# Sequence edits in a minibinder against a VWFA domain-containing protein

The target is a VWFA domain-containing protein, and the binder is a 72-residue minibinder.

Target sequence: MEKIEEEGTLYIEELMNEIDANVRELVDTFRFLLKYQILFKGTGIEFAGLREYVPEQDDASRIDWKASLRSKKLYVKQFEDERDLDVYIVLDVSNSMLFGTQEKLKSEYAAVVAGTIAYAAVESGDNVGFAMFGDDVRIALDPVGDISQYYKILRYMVDPRYYGGGCNLADSLSYLINIIAERTILFIISDFIGIGRGWEDSLKMMGGKLDRVVGIMIRDVRDSFLPKGIGSMRLSDPFSDKVLTVDLDEVSEEFERVARKQEDKIEGEFRDSGMGFVKIYTNEPFVKPLVNYLELSEL

Starting binder sequence: SEEAQIAFWLMYLVFLLLEEIFEKKDKGEMDEKDKKKLEKLRIMAAILQKFFEANGIPMGDDVKEIFKKLNS

This is the structural model for those sequences.
């Protein structure tokens, strides 16, 4: 953690390079699937696209000649809804996110995910808002569609002063529901470890207000599977004679069972409320699972 | 540190097991194995709590609440 500050400039450049490598595929997906889903589900908004020209019904001035020449059929332009669409990203920066056994800590990996979504939103012509939370909301940015917002988000994400502490998702969502506009797609990026009580009700209230909520669970493999072969670990209370000795191999199967149960409970709460959910391990690429999720959610 | 990371995952294990046991207790389904496990978990939780406090590692409200149940 303390090396983060001196490596901050190098970290931000590396972060930008990783975002650039991931963003191309996601931008096209974002532009089409999310806008398409919202336009169809939320309103009687005219579908933005092409349909075949009907001489008795359509004005020839509305023909899309580029698409018509490509397809060898005449098509007409359909009017788009000009309403702005907000994307809001909420990033868990609590202490559990600062752990990891892979190339990246959960926090570093989550920063790449958040930055990639933010960049894709700006490139798609959407406004993007951003918040960092732990035991409270540490920062909150109103949605902005300019590329300067993306760089501002990156600068917050590399600042170690905003990281650490406890986590209270319920209080954070209760604060954010008052500042996030109704026509918003919310991404909650967290390992969902130690998030407090009462978050289920706060999440349901947010889902009732917003167009869409998507949970992105970031996990290190050790959040699900304890390491083998380490043997015993001793922990002591400095003010008493009590010593705890734990053989990690003896508890590893039980840990795997209860960790999976907790992961399934979190996912179940999202899905039971009609929300999206994606689990991603820090040793795996994230764009394909996210794209696959977005494509499978009835588009 | 490696020790802090392992202690974090042990605390997470203890928390998840305690949730499971208290769920059984609420349903009236605790057996003697569960009671022995609860006592062992009480000792583990106490030691891990002191370790977290000594290293300045915060605990979430859900962890604090379940520890209150242990002492009631």
């Amino acid at each position: 953690m303390e090396k983060i500050e001196e490596e901050g400039t190098l970290y931000i450049e590396e972060l930008m390079n990783e975002i650039d490598a991931n963003v191309r595929e996601l931008v096209d997906t974002f532009r089409f699937l999310l806008k398409y889903q919202i336009l169809f589900k939320g309103t009687g908004i005219e579908f933005a696209g092409l349909r075949e020209y009907v001489p008795e019904q359509d004005d020839a001035s509305r023909i899309d000649w580029k698409a018509s020449l490509r397809s060898k059929k005449l098509y007409v332009k359909q009017f788009e809804d000009e309403r702005d669409l907000d994307v809001y990203i909420v990033l868990d920066v609590s202490n559990s996110m600062l752990f990891g056994t892979q190339e990246k800590l959960k926090s570093e990996y989550a920063a790449v995910v958040a930055g990639t979504i933010a960049y894709a939103a700006v490139e798609s012509g959407d406004n993007v808002g951003f918040a960092m939370f732990g035991d409270d909301v540490r920062i909150a940015l109103d949605p902005v569609g300019d590329i300067s917002q993306y760089y501002k988000i990156l600068r917050y994400m590399v600042d170690p002063r905003y990281y650490g502490g406890g986590c209270n998702l319920a209080d954070s969502l209760s604060y954010l529901i008052n500042i996030i506009a109704e026509r918003t797609i919310l991404f909650i990026i967290s390992d969902f470890i130690g998030i407090g009580r009462g978050w289920e009700d706060s999440l349901k209230m947010m889902g009732g207000k917003l167009d869409r909520v998507v949970g992105i669970m970031i996990r290190d493999v050790r959040d699900s599977f304890l390491p083998k072969g380490i043997g015993s670990m001793r922990l002591s209370d400095p003010f008493s004679d009590k010593v705890l000795t734990v053989d990690l191999d003896e508890v590893s199967e039980e840990f795997e069972r209860v960790a999976r149960k907790q992961e399934d409970k979190i996912e179940g709460e999202f899905r039971d409320s009609g929300m999206g959910f994606v689990k991603i391990y820090t040793n795996e690429p994230f764009v394909k699972p996210l794209v696959n999720y977005l494509e499978l959610s009835e588009l | 540190s490696e020790e802090a990371q392992i202690a974090f995952w042990l605390m997470y294990l203890v928390f998840l097991l305690l949730e499971e046991i208290f769920e059984k207790k609420d349903k009236g389904e605790m057996d003697e194995k569960d009671k022995k496990k609860l006592e062992k978990l009480r000792i583990m939780a106490a030691i891990l709590q002191k370790f977290f406090e000594a290293n300045g590692i915060p605990m979430g409200d859900d962890v604090k609440e379940i520890f209150k149940k242990l002492n009631s």

All structures and binding outcomes below are computed predictions, and none should be read as an experimental finding.

## 1. I47V

A change is made to the binder's second helix: I47V. In the starting design, which is the first parent, I47 lies against target residues L235, S236, K242 and L244, largely on strands. The predicted outcome for binding is no real change, and the parent stays. V47 keeps only a slight contact with L235, while binder residue D62 gains a hydrogen bond to the backbone of G196. Valine is smaller but still hydrophobic, which probably explains why so little is lost.

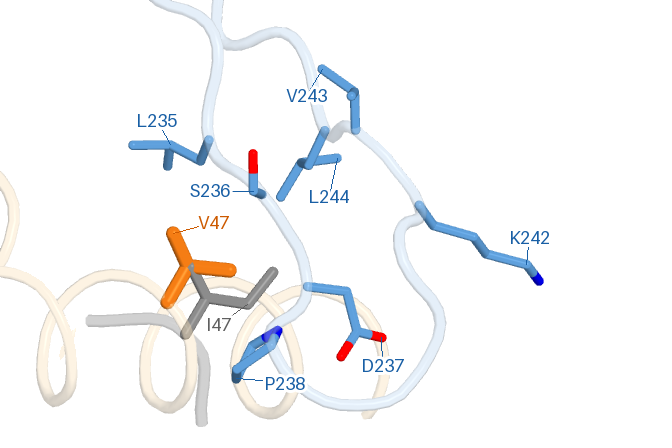
Close-up of I47V, with the old side chain in gray, the new one in orange and target residues L235, S236, D237, P238, K242, V243 and L244 in blue. Only one of the repeated predictions is pictured each time, with dashes for its possible hydrogen bonds; the text counts only contacts that most of the models share.

## 2. P58A

The next edit, P58A, falls in the loop between the binder's second and third helices. P58 lightly contacts N95 and G165 of the target. In the P58A variant, the binder's predicted hold on the target is about the same, so the parent is again kept. A58 rests against G165 and no longer touches N95. Both side chains are small and nonpolar, and with so little contact to begin with, the position probably contributes little.

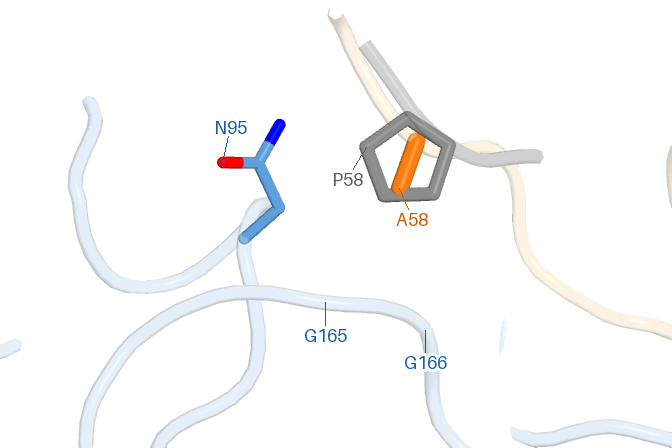
Close-up of P58A with target residues N95, G165 and G166.

## 3. L16Q

L16 sits on the binder's first helix and packs against V258 and Q262 on a target helix. The edit is L16Q. Swapping in Q16 is predicted to leave a weaker binder of the target, and the parent stays. The model does not settle on a reliable arrangement for this variant, so its new contacts cannot be read. A likely reason is that the polar glutamine side chain is a poorer partner for V258 than leucine is.

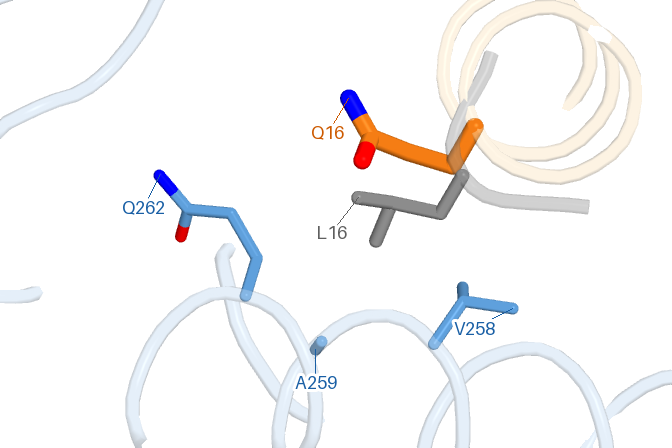
Close-up of L16Q with target residues V258, A259 and Q262.

## 4. L16I

The same position is edited again, this time to another hydrophobic residue: L16I. The parent still has L16 against V258 and Q262. Against the parent, L16I likely loses on binding, according to the prediction, and it is not carried forward. Once more the modelled pose is too uncertain to give contacts. Polarity cannot be the whole story here, since isoleucine is as greasy as leucine. The shape of the side chain probably matters too.

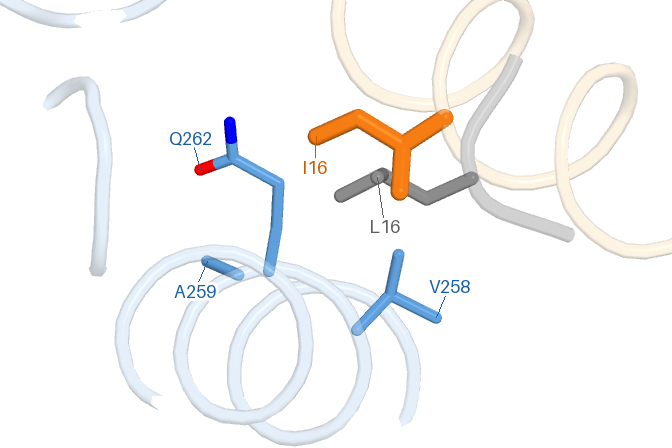
Close-up of L16I with target residues V258, A259 and Q262.

## 5. K50N

Consider K50N, on the binder's second helix. In the parent, K50 packs against D237, a loop residue of the target. The edit is predicted to improve binding, and K50N becomes the new parent. N50 forms a hydrogen bond to D237 and also packs against D237 and F239. Nearby, A7 gains contact with L235 and A54 with P238, while I47 loses its contact with L235. The shorter, polar asparagine seems to suit this spot, though the shifts around it may also contribute.

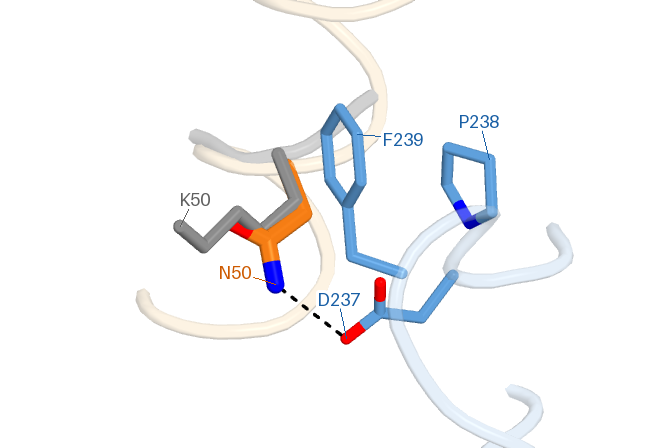
Close-up of K50N with target residues D237, P238 and F239.

## 6. Y12V

Y12, on the binder's first helix, packs against I193 and F255 of the target and forms a hydrogen bond to Q262. The edit is Y12V. Owing to this edit, the complex is predicted to weaken severely, and the K50N parent stands. No dependable pose emerges, so the contacts of V12 are unknown. Valine has neither the aromatic ring to set against F255 nor a polar group to bond with Q262, and losing both probably accounts for much of the decline.

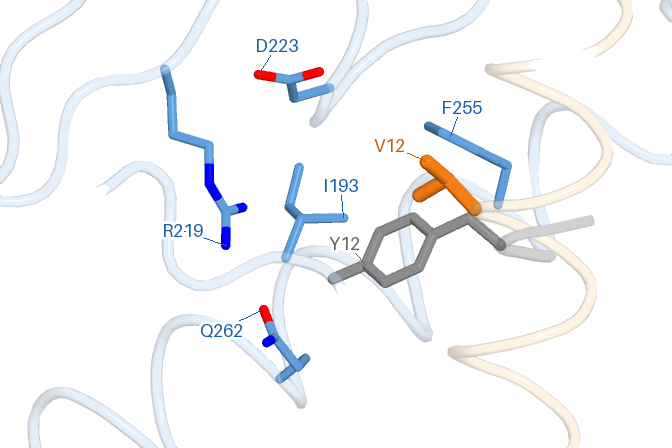
Close-up of Y12V with target residues I193, R219, D223, F255 and Q262.

## 7. E20R

A change is made to the binder's first helix: E20R. In the parent, E20 forms salt bridges with R257 and K261, two positive residues on a target helix. The predicted outcome for binding is a large decline, and the parent is unchanged. The variant's contacts cannot be read with confidence. The edit reverses the charge, so an arginine would replace attraction to R257 and K261 with repulsion, which is the likely cause.

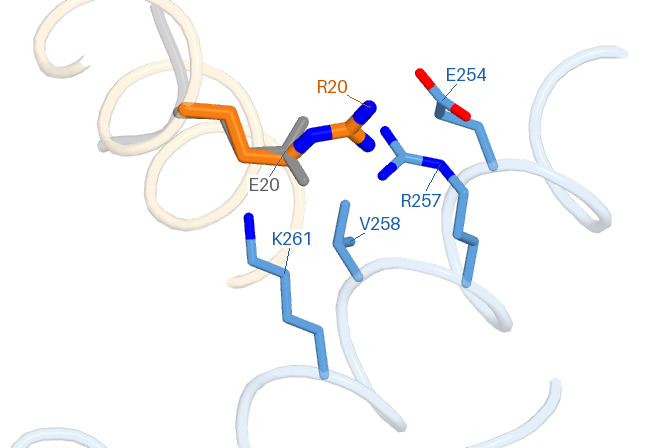
Close-up of E20R, with the variant laid onto the earlier design's pose, and target residues E254, R257, V258 and K261.

## 8. L17T

L17 lies on the binder's first helix and packs against E254 of the target. The edit is L17T. In this variant, the binder's hold on the target is predicted to be about as strong as before, and the parent stays. T17 makes only faint contact with E254 and V258. E20 adds packing against K261, while D62 loses its contact with G194. Leucine's greasy side chain gains little beside a charged residue such as E254, which may be why a smaller, more polar one is tolerated.

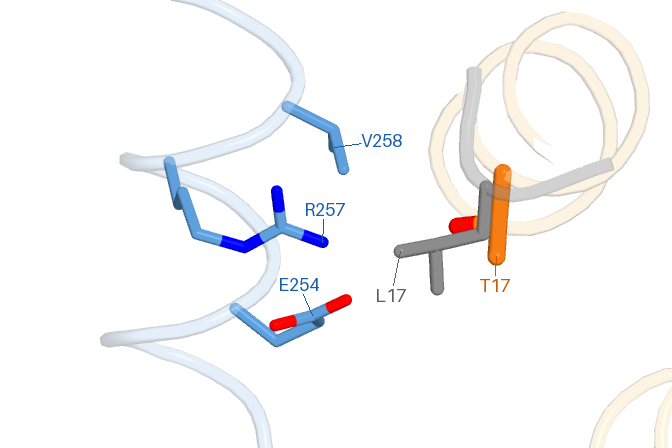
Close-up of L17T with target residues E254, R257 and V258.

## 9. W9F

The edit here is W9F, on the binder's first helix. In the current parent, W9 packs against R222 on a target helix and L226 in a loop. Swapping in F9 is predicted to leave a weaker binder of the target, so W9 is kept. The model gives no trustworthy pose from which to list new contacts. Phenylalanine is aromatic too, but it is smaller than tryptophan, and the lost surface is a plausible reason for the decline.

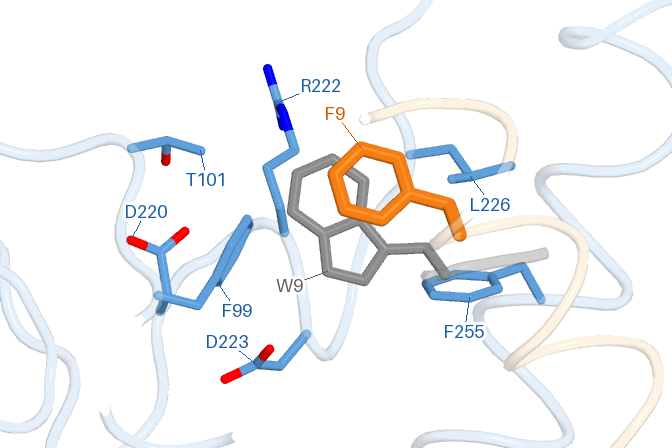
Close-up of W9F with target residues F99, T101, D220, R222, D223, L226 and F255.

## 10. G60S

G60 is in the loop leading into the binder's third helix, where it only grazes G194 of the target. The edit is G60S. Against the parent, G60S likely wins on binding, in the model's estimate, and it is carried forward with K50N. Yet S60 makes no lasting contact with the target. The contacts therefore do not explain the gain.

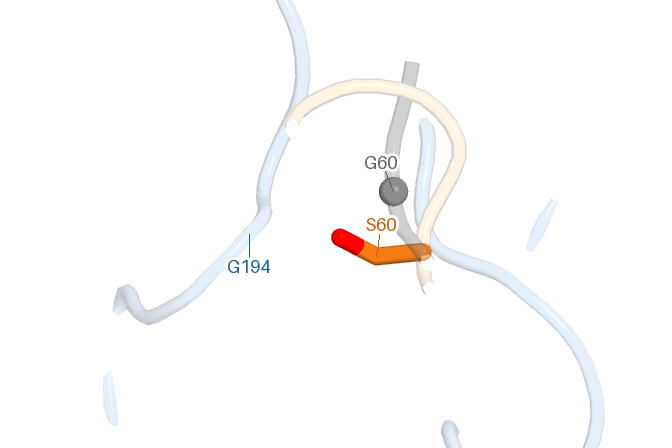
Close-up of G60S with target residue G194.

## 11. Y12D/N50Q

Consider Y12D/N50Q, which pairs an edit on the first helix with one on the second. In the parent, Y12 packs against I193 and F255 and hydrogen-bonds to Q262, while N50 hydrogen-bonds to D237 and packs against D237 and F239. The pair is predicted to worsen binding greatly, and the parent stays. Neither new residue has contacts that can be trusted. Placing a charged aspartate where an aromatic ring met F255 is a likely source of harm, in keeping with round 6, but the share due to N50Q cannot be separated.

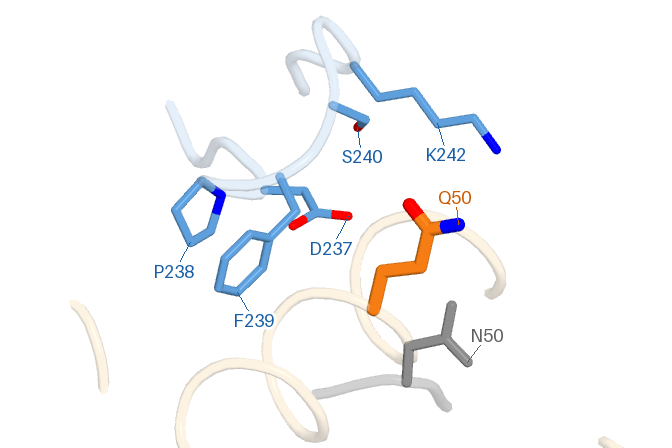
Close-up of N50Q with target residues D237, P238, F239, S240 and K242.

## 12. I6M/L13Y

Two residues on the binder's first helix change together: I6M/L13Y. I6 packs against M233 on a target strand, and L13 against V251 and F255 on a target helix. Owing to I6M/L13Y, the complex is predicted to strengthen by a large margin, and the pair joins the parent. M6 keeps M233 and adds P227. Y13 keeps V251 and F255, adds E254 and forms a hydrogen bond to it. W9 also shifts, leaving L226 and P227 for F99 and G100 and gaining a hydrogen bond to D223. The added hydrophobic and polar contacts probably help, but the round does not show which edit matters more.

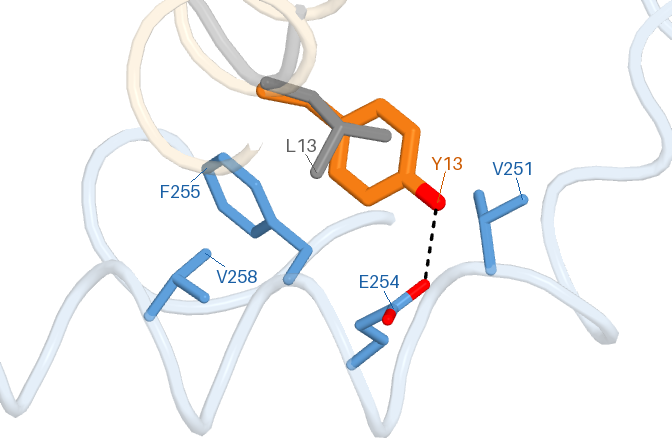
Close-up of L13Y with target residues V251, E254, F255 and V258.

## 13. W9M

A change is made to the binder at a position seen before: W9M. In the new parent, W9 packs against F99, G100, T101, D220 and R222, and forms a hydrogen bond to D223. The predicted outcome for binding is a decline, and W9 remains. M9 instead packs against R222, L226 and P227. M6 loses P227, F8 loses S96 and P58 loses N95. Methionine is hydrophobic but smaller than tryptophan and cannot hydrogen-bond to D223 in the same way, so it probably fills this site less well.

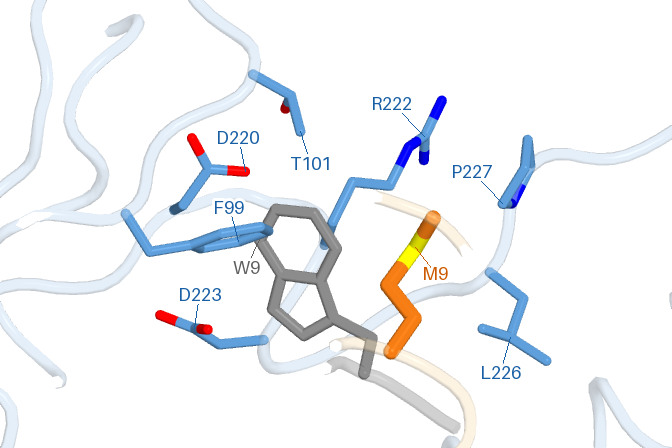
Close-up of W9M with target residues F99, T101, D220, R222, D223, L226 and P227.

## 14. I47V/F51M

Two edits on the binder's second helix come together: I47V/F51M. In the parent, I47 packs against D237, K242 and L244, and F51 against L235. In the I47V/F51M variant, the binder's hold on the target is predicted to be stronger, and both edits are carried forward. V47 now meets L235, D237 and L244, while M51 keeps L235 and adds P238. Around them, I43 gains L244, M44 gains V246, and L10 exchanges V246 for L235; L17 loses E254. Methionine's flexible, hydrophobic side chain may suit the L235 and P238 surface. I47V alone made no real difference in round 1, but that was on an earlier parent, so the credit cannot be assigned.

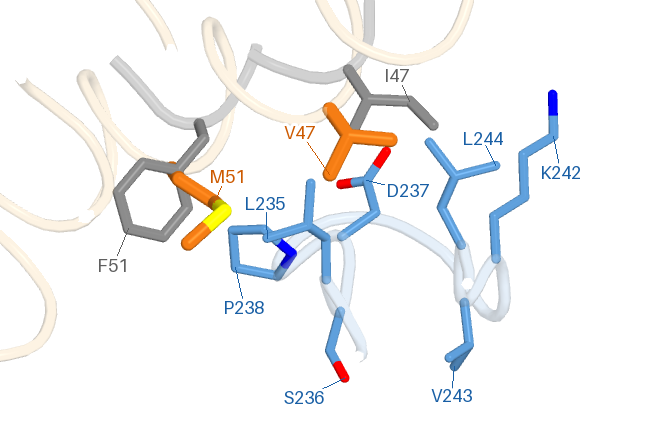
Close-up of I47V/F51M with target residues L235, S236, D237, P238, K242, V243 and L244.

## 15. V47H/M51Q

The same two positions are edited again, now to polar residues: V47H/M51Q. In the parent, V47 packs against L235, D237 and L244, and M51 against L235 and P238. Swapping in this pair is predicted to leave a weaker binder of the target, and the parent stays. H47 retains L235 and forms a hydrogen bond to the backbone of S236, but Q51 has no stable target contact. M6 loses M233, L10 loses L235, and N50 loses its hydrogen bond to D237. Polar side chains probably match this largely hydrophobic surface less well, though the two edits are not separated.

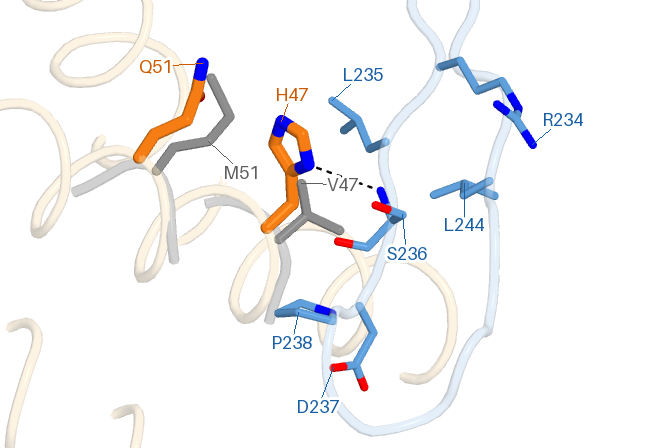
Close-up of V47H/M51Q with target residues R234, L235, S236, D237, P238 and L244.

## 16. L17R/P58A

This round joins L17R on the first helix with P58A in the loop. In the parent, L17 packs against V258 and P58 against N95. Against the parent, L17R/P58A likely ties on binding, as far as the model can tell, and neither edit is kept. R17 forms a salt bridge with E254 but also comes near the like charge of R257. A58 barely reaches N95. The attraction and repulsion around R17 may roughly cancel, which would fit the level result.

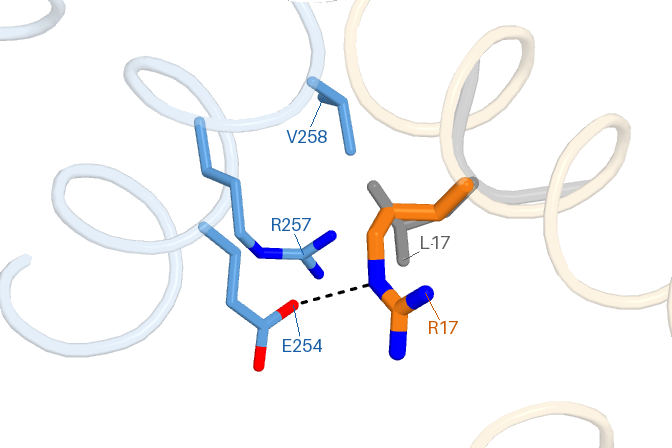
Close-up of L17R with target residues E254, R257 and V258.

## 17. W9M/L17R

Consider W9M/L17R, both on the binder's first helix. In the parent, W9 packs against F99, G100, T101, D220 and R222 and hydrogen-bonds to D223, while L17 packs against V258. The pair is predicted to worsen binding, and the parent stays. M9 moves to R222, L226 and P227. R17 keeps V258 and forms a salt bridge with E254, again close to R257. F8 loses S96 and P58 loses N95. The smaller M9 is the likelier weak point, since W9M alone also declined in round 13, but this pair does not prove it.

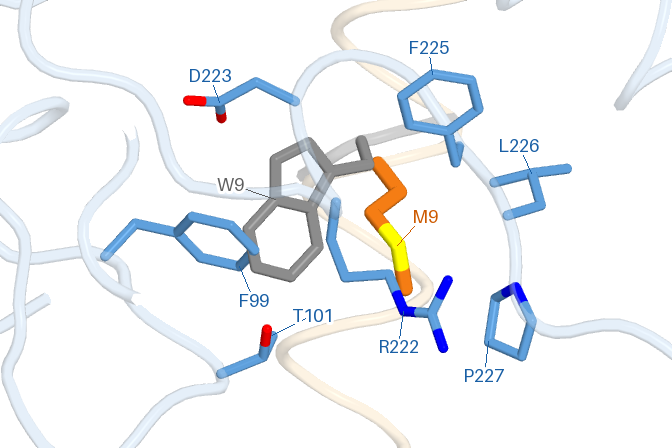
Close-up of W9M with target residues F99, T101, R222, D223, F225, L226 and P227.

## The best design

The best design is the parent set in round 14. It carries I6M, L13Y, I47V, N50 in place of K50, F51M and S60 in place of G60, and is predicted to bind far better than the starting design.

Final binder sequence: SEEAQMAFWLMYYVFLLLEEIFEKKDKGEMDEKDKKKLEKLRIMAAVLQNMFEANGIPMSDDVKEIFKKLNS

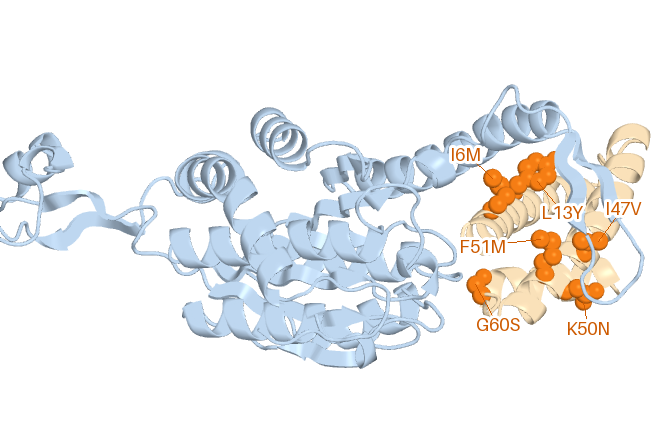
The whole final complex, with the target in pale blue, the binder in pale orange and the side chains that differ from the start as orange spheres.

## What this target wants from a binder

The predictions favor a first helix that carries most of the interface. Position 9 wants tryptophan: both phenylalanine and methionine fare worse. Position 12 wants tyrosine, which pairs an aromatic ring with a polar group near F255 and Q262; valine fails badly, as does aspartate, though the latter came with N50Q. Position 16 favors leucine over both glutamine and isoleucine, so hydrophobicity alone is not enough. Position 20 should be negative to meet R257 and K261, and a positive residue there is best avoided.

Methionine at 6 and tyrosine at 13 are favored as a pair, with their separate shares unknown. On the second helix, asparagine at 50 is favored over lysine near D237. Valine at 47 and methionine at 51 do well together against L235, L244 and P238, whereas the polar pair of histidine and glutamine does not.

Positions 17 and 58 appear tolerant and are poor places to look for large gains. Serine at 60 is favored for reasons the contacts leave open.